The target is the flagellar biosynthesis protein FliS from Rhodobacterales, a small helical protein; the stretch used here may be one domain of it. FliS is known as the export chaperone of flagellin, the subunit of the flagellar filament. The structures and the outcomes below were all computed: a model judged how well each interface held together, and nothing was measured.

Target sequence: MRDKPMNELSPQMIYKRTQATAVPELNDVHDLIYVTLKELHRSLAVLNEKPTFGSDVHNNHSSRALTALYVLQVSLDFDRGGEIATNLFKLYEYCRSQLVGLSTRDESADISTSLTIITELLDAWKRIK

The site is a largely helical surface. Its middle is oily, with the target's Leu66, Tyr70, Val71, Val74 and Phe89. Small polar residues, Asn59, Ser62, Ser63 and Thr67, lie along one side, and Arg96 adds a positive charge. A loop from Leu76 to Gly82 borders the site.

The binder is a minibinder of 63 residues, with two helices and a loose tail.

Starting design: MKTNEERAEEVFKMLEEDFNAPGGIKSLFKSEEEAYEWFEKYYSLLKELAKNPGKKFYFFFFF

Modelled complex:
């Protein structure tokens, strides 16, 4: 018996509902999570090029990436998203731990895996309506 | 299974731990004052986002 296709999942099943506002272009959860994932992806791509430790580029993108991850984790809805939300929380936790490791000059910190994970998630998110 | 509130509290605790760790988030800023301004702003915004998700909170994180 085949499971439902991935494109039948909805943002309201995975992330907490946003309170609607009068501004239509950013009033659904898909757009808000999409913007956050794009910001995270952009900062990880910059960090993956190994900017000089302590530079404005390194520091700004490190703090922006961490901020995006905290937002994504806080936004998850575990009541509706169940196992998917739990797995996403763990993926974000991994990414966060590598960013903290990078800020402490931990030689084992691995931004490239985090970039790959977020790239695949962003691509999947684009396909969900 | 953990509730939405329990998971949010885990995130707040992680932010506190990351900020206070030696060589952690504070090291990303030019001064301790700048680091504490960042922390107070985003800790407060994350708490509001957890309670009342809305597009204005996402805007303040990135713009």
């Amino acid at each position: 018996m085949r499971d439902k296709p991935m494109n039948e999942l909805s943002p309201q099943m995975i992330y907490k509902r946003t309170q609607a506002t009068a501004v239509p272009e950013l009033n659904d959860v898909h757009d808000l999570i999409y913007v956050t994932l794009k910001e995270l992806h952009r900062s990880l791509a910059v960090l993956n090029e190994k900017p000089t430790f302590g530079s404005d580029v390194h520091n700004n993108h490190s703090s922006r990436a961490l901020t995006a991850l905290y937002v994504l984790q806080v936004s998850l809805d575990f009541d509706r998203g169940g196992e998917i939300a739990t797995n996403l929380f763990k993926l974000y936790e991994y990414c966060r731990s590598q960013l903290v490791g990078l800020s402490t000059r931990d030689e084992s910190a691995d931004i490239s895996t985090s970039l790959t994970i977020i790239t695949e998630l962003l691509d999947a998110w684009k396909r969900i309506k | 299974m953990k509730t939405n509130e329990e998971r949010a509290e885990e995130v707040f605790k992680m932010l506190e731990e990351d900020f206070n760790a030696p060589g952690g988030i504070k090291s990303l800023f030019k001064s301790e004052e700048e680091a504490y301004e960042w922390f107070e702003k985003y800790y407060s915004l994350l708490k509001e986002l957890a309670k009342n998700p809305g597009k204005k909170f996402y805007f303040f994180f990135f713009f």

In the starting model, the binder's first helix set Val11, Phe12 and Leu15 against the oily middle, while Asp18 formed a salt bridge with the target's Arg96. Leu46 and Leu49 on the second helix covered the target's Val71 and Val74, and Leu28, in the loop between the helices, sat among Asn59, Ser62 and Ser63. Each mutant below was built on the incumbent, the best design so far, which at first was this one.

**Mutant 1: p.Leu49Arg**

The first change, p.Leu49Arg, fell on the binder's second helix. It was predicted to impair binding, so the starting design remained the incumbent. Leu49 had rested against the target's Val71 and Val74. Arg49 kept Val74 and gained a hydrogen bond to Ser75, but lost Val71. A likely reason is that a charged side chain is poorly suited to a patch lined with valines.

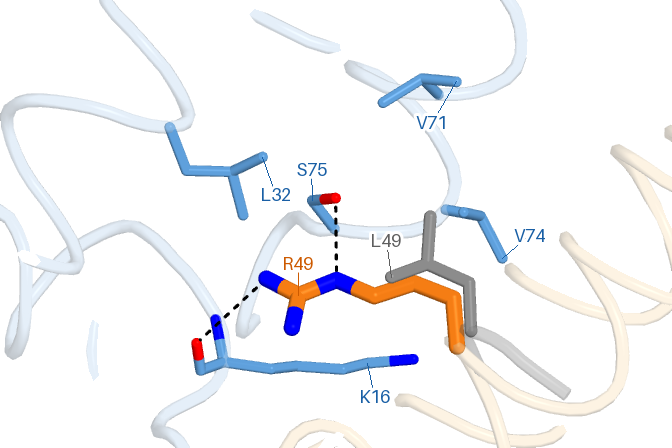
Close-up of p.Leu49Arg, with the old side chain in gray, the new one in orange and target residues, including Val71, Val74 and Ser75, in blue. These views use one predicted model apiece and draw its polar contacts as dashes; the description keeps to bonds found in a majority of the models.

**Mutant 2: p.Leu15Phe + p.Phe57Tyr**

This mutant paired p.Leu15Phe, on the first helix, with p.Phe57Tyr, in the tail. The pair was predicted to improve binding and became the new incumbent. Phe15 lay against the target's Tyr70, as Leu15 had, and residue 57 had no steady target contact before or after. Two aromatic rings meeting at Tyr70 may have helped, but the changes were never separated, so neither can take the credit.

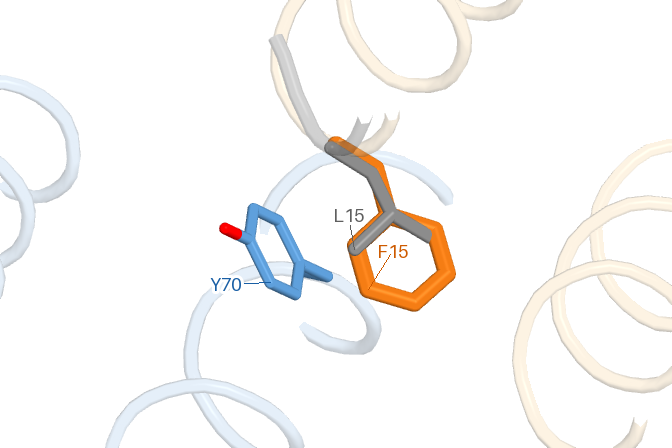
Close-up of p.Leu15Phe, with the target's Tyr70.

**Mutant 3: p.Ile25Ala + p.Leu49Gln**

Here p.Ile25Ala, in the loop between the helices, came with p.Leu49Gln on the second helix. The modelled interaction got far weaker, and the incumbent stayed. Ile25 had touched the target's Leu66, and Leu49 had touched Val71. The model gave no trustworthy placement for the mutant, so there were no new contacts to compare. Both changes took away oily surface, which may be why the complex failed to settle, though their shares are unknown.

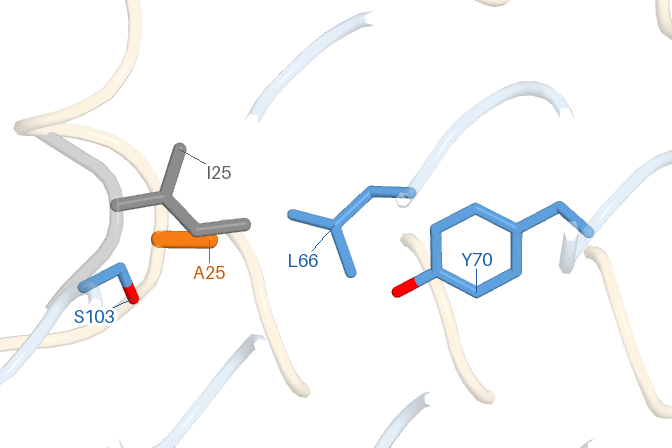
Close-up of p.Ile25Ala, with the target's Leu66, Tyr70 and Ser103.

**Mutant 4: p.Glu10Leu + p.Asp18Trp**

Both changes, p.Glu10Leu and p.Asp18Trp, sat on the first helix. The mutant was predicted to bind far more weakly and was dropped. Glu10 had only grazed the target's Phe89, whereas Asp18 had held a salt bridge with Arg96 and a hydrogen bond to Tyr70, and had lain against Val100. Again the model reached no reliable placement. Tryptophan cannot replace a negative charge facing an arginine, which is a plausible cause, but the pair leaves it unproven.

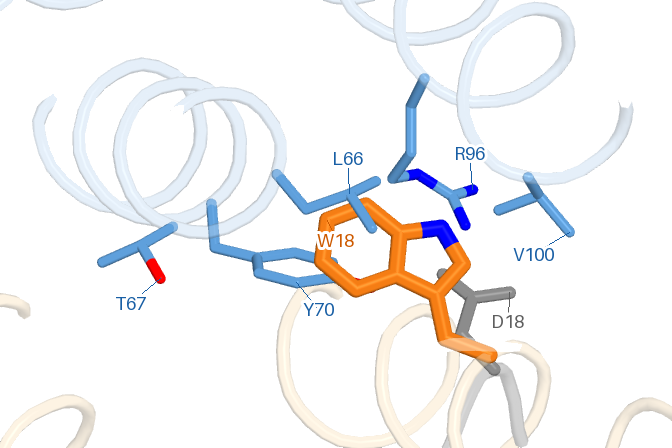
Close-up of p.Asp18Trp, laid onto the earlier design's pose, with target residues including Tyr70, Arg96 and Val100.

**Mutant 5: p.Leu46Trp**

The change p.Leu46Trp was made in the second helix. It was predicted to impair binding severely, and the incumbent held its place. Leu46 had covered the target's Tyr70 and Val71; Trp46 met Val74 instead. Nearby, the binder's Tyr42 moved from the target's Thr67 to Tyr70, and Phe61 let go of Val71. Tryptophan's bulk was probably too much for a space that leucine had filled.

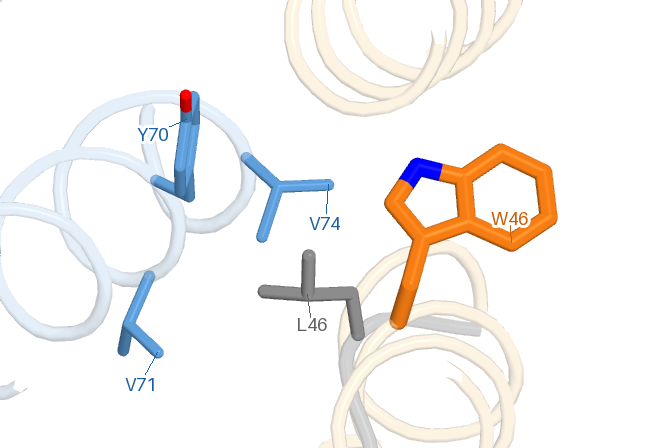
Close-up of p.Leu46Trp, with the target's Tyr70, Val71 and Val74.

**Mutant 6: p.Leu49Ile**

Residue 49 was changed again, this time by p.Leu49Ile. Predicted binding was essentially unchanged, so the incumbent was kept. Leu49 had touched the target's Val71, and Ile49 touched both Val71 and Val74. The two side chains are equally oily and alike in size, which probably explains the even result.

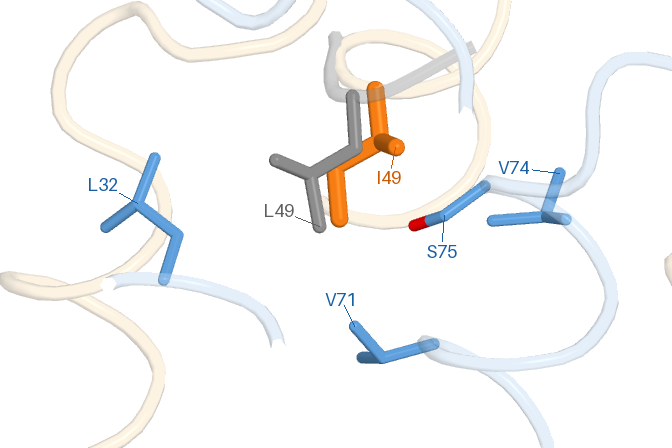
Close-up of p.Leu49Ile, with the target's Leu32, Val71, Val74 and Ser75.

**Mutant 7: p.Leu28Gln**

The change p.Leu28Gln fell in the loop between the helices. The mutant was predicted to bind far more weakly, and the incumbent went forward unaltered. Leu28 had nestled against the target's Asn59, Ser62 and Ser63. Gln28 kept Asn59, added a hydrogen bond to it through its backbone, and formed others to Ser62 and Ser103 through its side chain. The binder also moved, and Phe61 lost the target's Val71. The new hydrogen bonds apparently did not repay the loss of an oily side chain.

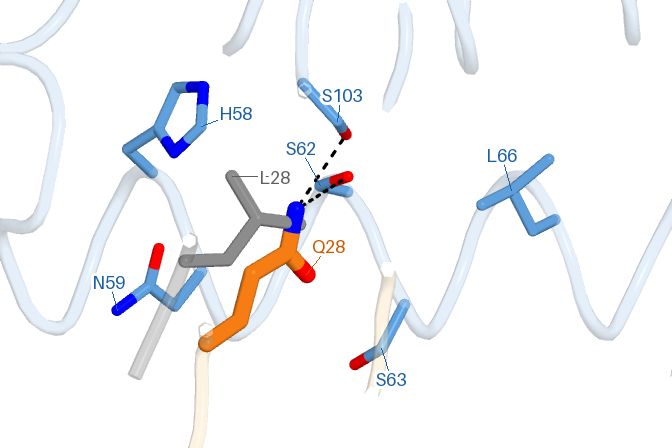
Close-up of p.Leu28Gln, with target residues including Asn59, Ser62, Ser63 and Ser103.

**Mutant 8: p.Gly24Thr + p.Leu28Ser**

Two changes in the same loop, p.Gly24Thr and p.Leu28Ser, were made together. The modelled interaction became far weaker, and the mutant was set aside. Thr24 gained contact with the target's Ser103, where Gly24 had made only light contact. Ser28 kept just a faint touch on Asn59, Asn60 and Ser63. The binder moved as well, and its Asp18 lost the target's Val100. Serine is too small to fill leucine's place, a likely factor, though Thr24 may have contributed.

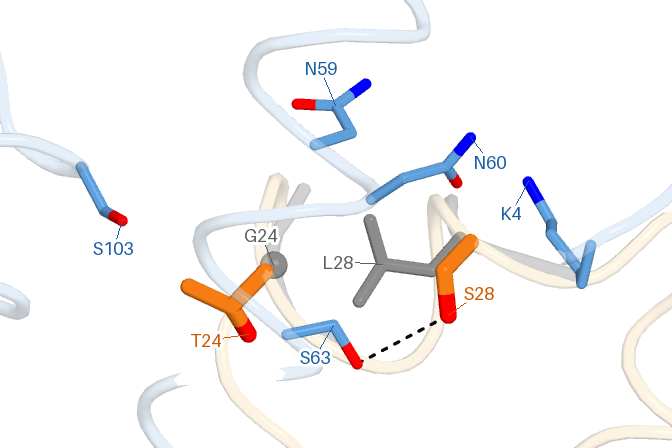
Close-up of p.Gly24Thr + p.Leu28Ser, the old binder laid onto the new pose, with target residues including Asn59, Asn60, Ser63 and Ser103.

**Mutant 9: p.Trp38Gln**

On the second helix, p.Trp38Gln replaced a large aromatic residue. Binding was predicted to suffer badly, and the incumbent stood. Trp38 had rested on the target's Ser63, while Gln38 touched Ser63 and Thr67 only lightly. The binder shifted; its Phe29 reached Ser63, but Phe61 lost Val71. Glutamine offers neither the breadth nor the aromatic face of tryptophan, which may account for the drop.

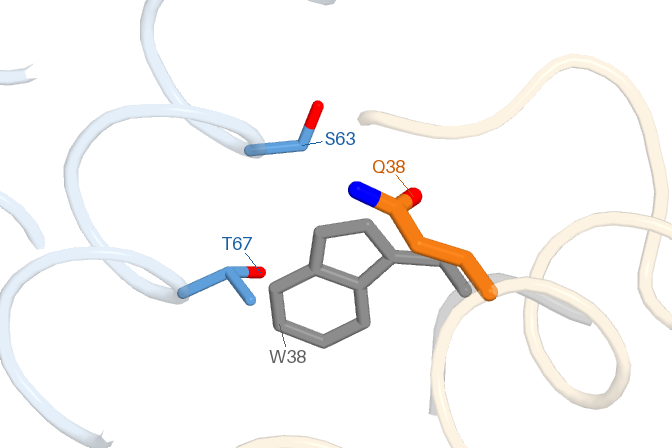
Close-up of p.Trp38Gln, the old binder laid onto the new pose, with the target's Ser63 and Thr67.

**Mutant 10: p.Lys56Arg**

The change p.Lys56Arg kept a positive charge in the tail. It was predicted to improve binding, and the mutant became the incumbent. Lys56 had no steady target contact. Arg56 formed side-chain hydrogen bonds to the backbone of the target's Val74 and Leu76 and lay against Ser75, Leu76 and Asp77. The binder moved, bringing its Tyr57 against the target's Ile33 and giving up contacts with Lys16. Arginine can form several hydrogen bonds at once, which probably suited this stretch of exposed backbone.

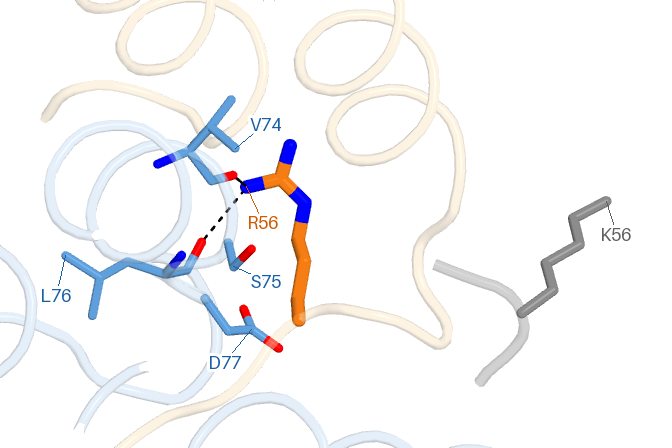
Close-up of p.Lys56Arg, the old binder laid onto the new pose, with the target's Val74, Ser75, Leu76 and Asp77.

**Mutant 11: p.Trp38His + p.Lys55Leu**

This mutant joined p.Trp38His, on the second helix, to p.Lys55Leu, in the tail. It was predicted to bind far more weakly than the incumbent, which was retained. His38 kept the hydrogen bond to the target's Thr67 but lost contact with Ser63. Leu55 settled against Val29 and Leu32, which Lys55 had only brushed. Meanwhile, Arg56 lost its hydrogen bonds to the target's backbone. Histidine's smaller ring may have cost contact, but the pair does not show which change mattered more.

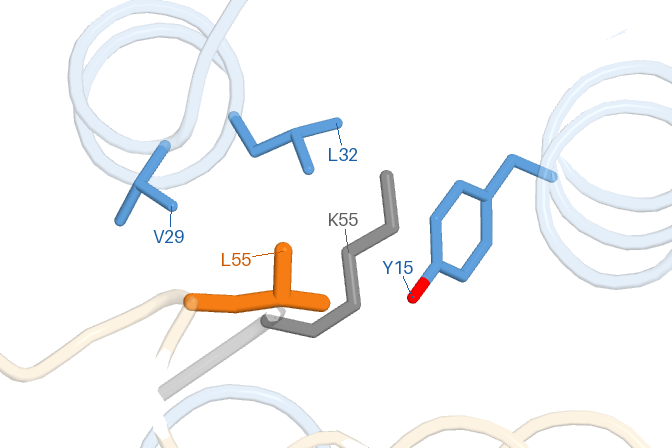
Close-up of p.Lys55Leu, the old binder laid onto the new pose, with the target's Tyr15, Val29 and Leu32.

**Mutant 12: p.Gly23Gln + p.Ala50Ser**

The changes were p.Gly23Gln, in the loop between the helices, and p.Ala50Ser, on the second helix. Together they were predicted to weaken binding, and the incumbent remained. Neither site changed its own contacts: residue 23 still grazed the target's Ser103 and Thr104, and residue 50 still grazed Val74. The binder shifted, however, and Tyr57 lost the target's Ile33 and a hydrogen bond to the backbone of Leu72. The contacts at the changed sites do not explain the result.

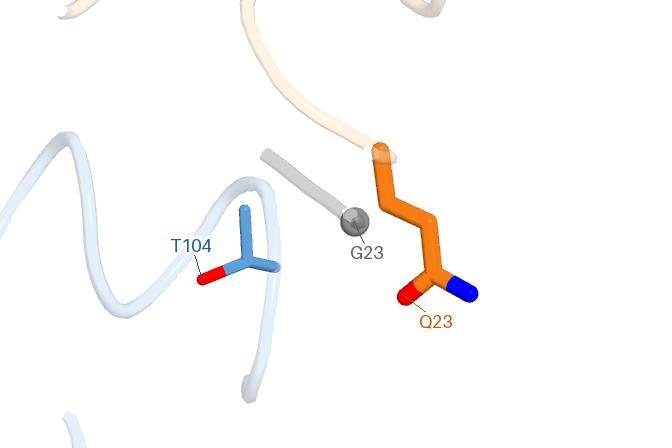
Close-up of p.Gly23Gln, with the target's Thr104.

**Mutant 13: p.Tyr57Lys**

The tail was changed by p.Tyr57Lys. The modelled interaction got weaker, so the incumbent was left in place. Since Arg56 had arrived, Tyr57 had been resting against the target's Ile33, Leu72, Ser75, Leu76 and Trp125, with hydrogen bonds to Tyr92 and to the backbone of Leu72. Lys57 had no steady contact at all, and the binder shifted. A charged, non-aromatic side chain is probably a poor guest in that largely oily pocket.

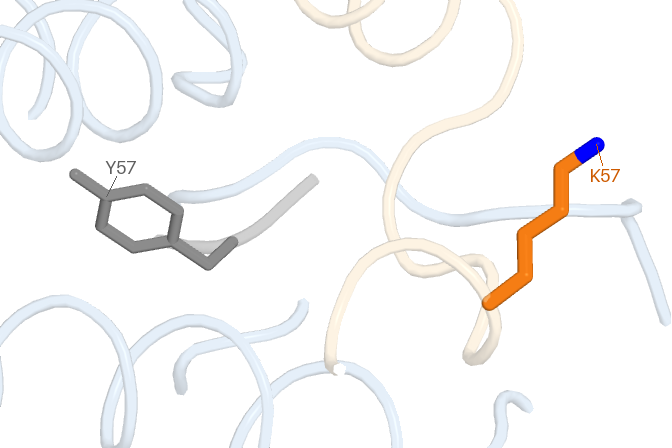
Close-up of p.Tyr57Lys, the old binder laid onto the new pose, with no target residue near enough to be drawn.

**Mutant 14: p.Met14Ser**

On the first helix came p.Met14Ser. Predicted binding was about level with the incumbent's, and the change was not carried forward. Met14 had lain against the target's Phe89, Glu93 and Arg96; Ser14 made a hydrogen bond to Arg96 instead. That polar contact may have offset the lost packing.

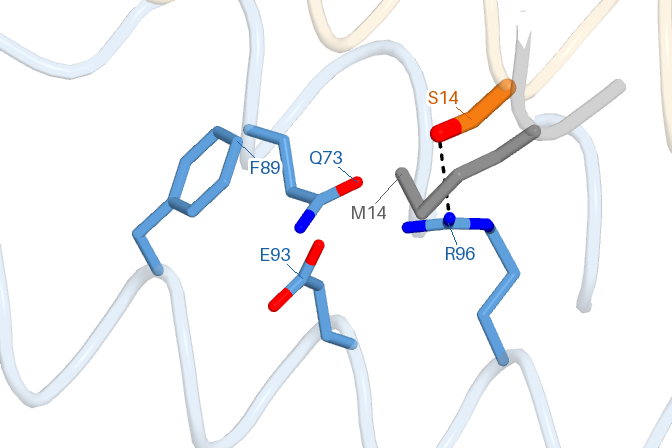
Close-up of p.Met14Ser, with the target's Gln73, Phe89, Glu93 and Arg96.

**Mutant 15: p.Leu28His**

Residue 28 was changed once more, by p.Leu28His. Binding was predicted to be far weaker, and the incumbent carried on. His28 kept the target's Asn59 and gained a hydrogen bond to Ser63, but lost Ser62. The binder shifted, and Trp38 lost both Ser63 and Thr67. As with glutamine, a polar side chain seemed unable to stand in for leucine, even with a new hydrogen bond.

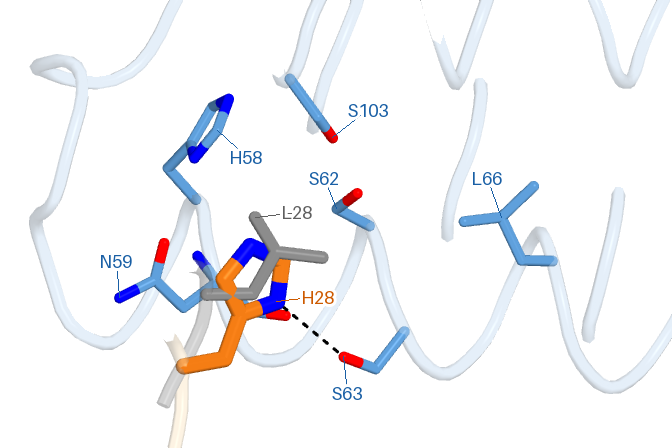
Close-up of p.Leu28His, with target residues including Asn59, Ser62 and Ser63.

**Mutant 16: p.Glu10Val + p.Lys55His**

Here p.Glu10Val, on the first helix, was combined with p.Lys55His in the tail. The mutant was predicted to bind more weakly, leaving the incumbent in place. Val10 gained the target's Phe89. His55 reached Ile33, Leu72, Ser75, Leu76, Tyr92 and Trp125, the same residues that Tyr57 had met in the incumbent. With the shift, Trp38 lost the target's Ser63, and Arg56 lost its hydrogen bond to the backbone of Val74. Histidine may fill that pocket less well than tyrosine, but the effect of Val10 cannot be separated.

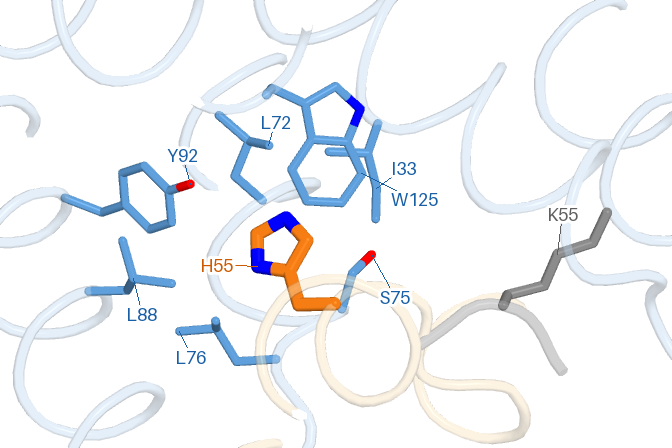
Close-up of p.Lys55His, the old binder laid onto the new pose, with target residues including Ile33, Leu72, Tyr92 and Trp125.

**Mutant 17: p.Tyr42Asn + p.Tyr58Phe**

Two tyrosines were replaced, by p.Tyr42Asn on the second helix and p.Tyr58Phe in the tail. This was predicted to impair binding, and the incumbent was kept. Asn42 held on to the target's Thr67 and added a hydrogen bond to it. Phe58 left Arg80 and Gly81 and only skimmed Leu26. Arg56 also lost the target's Leu76 and Asp77. The damage may lie in the rearranged tail, although the pair does not settle which change began it.

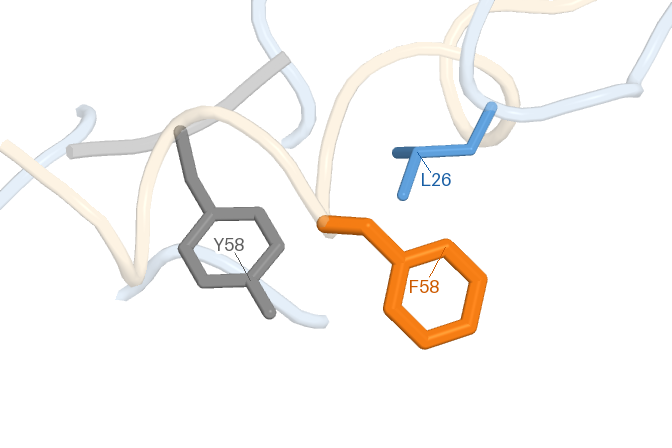
Close-up of p.Tyr58Phe, the old binder laid onto the new pose, with the target's Leu26.

**Mutant 18: p.Glu10Met + p.Trp38Phe**

The last mutant combined p.Glu10Met, on the first helix, with p.Trp38Phe, on the second. It was predicted to bind far more weakly, and the incumbent was not displaced. Met10 gained the target's Phe89. Phe38 still rested on Ser63 but lost the hydrogen bond to Thr67, which phenylalanine's side chain cannot make. Arg56 also lost Leu76 and Asp77. The missing hydrogen bond may have mattered, but Met10 was present too.

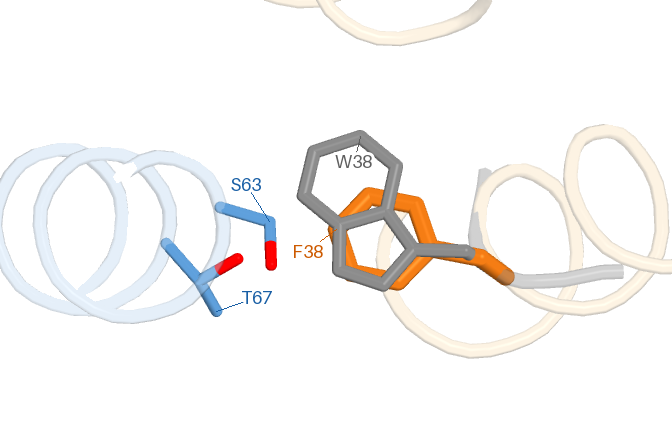
Close-up of p.Trp38Phe, with the target's Ser63 and Thr67.

The best design was therefore the incumbent from mutant 10, carrying p.Leu15Phe + p.Lys56Arg + p.Phe57Tyr. It was predicted to bind far more tightly than the starting design.

Final design: MKTNEERAEEVFKMFEEDFNAPGGIKSLFKSEEEAYEWFEKYYSLLKELAKNPGKRYYFFFFF

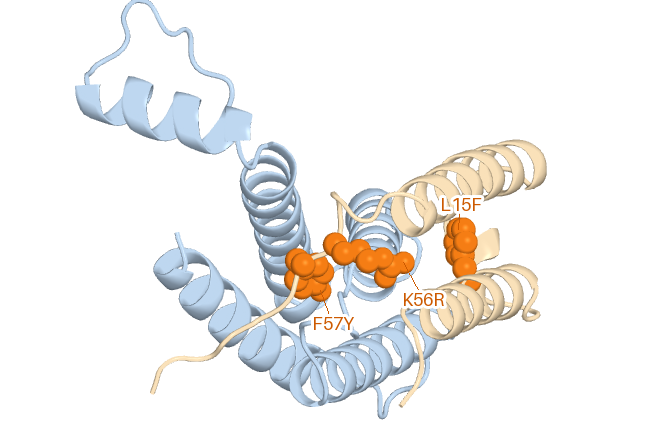
The whole final complex, with the target in pale blue, the binder in pale orange and the side chains that differ from the start as orange spheres.

**What this target wants from a binder**

The predictions favor an oily core facing the target's Tyr70, Val71 and Val74. At binder position 49, leucine and isoleucine served equally well, while arginine did worse; glutamine fared badly too, though only alongside another change. Position 46 favored leucine over the bulkier tryptophan. Phenylalanine at 15 belongs to the best design, but its own share is untested.

Position 28 favored leucine, even though its neighbours on the target are polar. Glutamine and histidine each failed there alone despite new hydrogen bonds, and serine failed in a pair. Position 38 favored tryptophan, which can both rest on Ser63 and bond to Thr67. Glutamine was much worse alone, as were histidine and phenylalanine in pairs.

In the tail, arginine at 56 is the clearest single gain, bonding to the backbone of the target's Val74 and Leu76. Beside it, tyrosine at 57 suits the pocket around Ile33, Leu72, Tyr92 and Trp125, where lysine did not. Position 14 looks tolerant, with methionine and serine about equal. Keeping Asp18 opposite the target's Arg96 is sensible on grounds of charge, but its one replacement came with a second change.

What the predictions advise against is putting polar or charged side chains at 28 or 49, shrinking Trp38, or enlarging Leu46. They also suggest caution with changes that disturb the tail, since several weaker mutants lost contacts made by Arg56 or Tyr57. A new hydrogen bond alone was no sign of a better binder.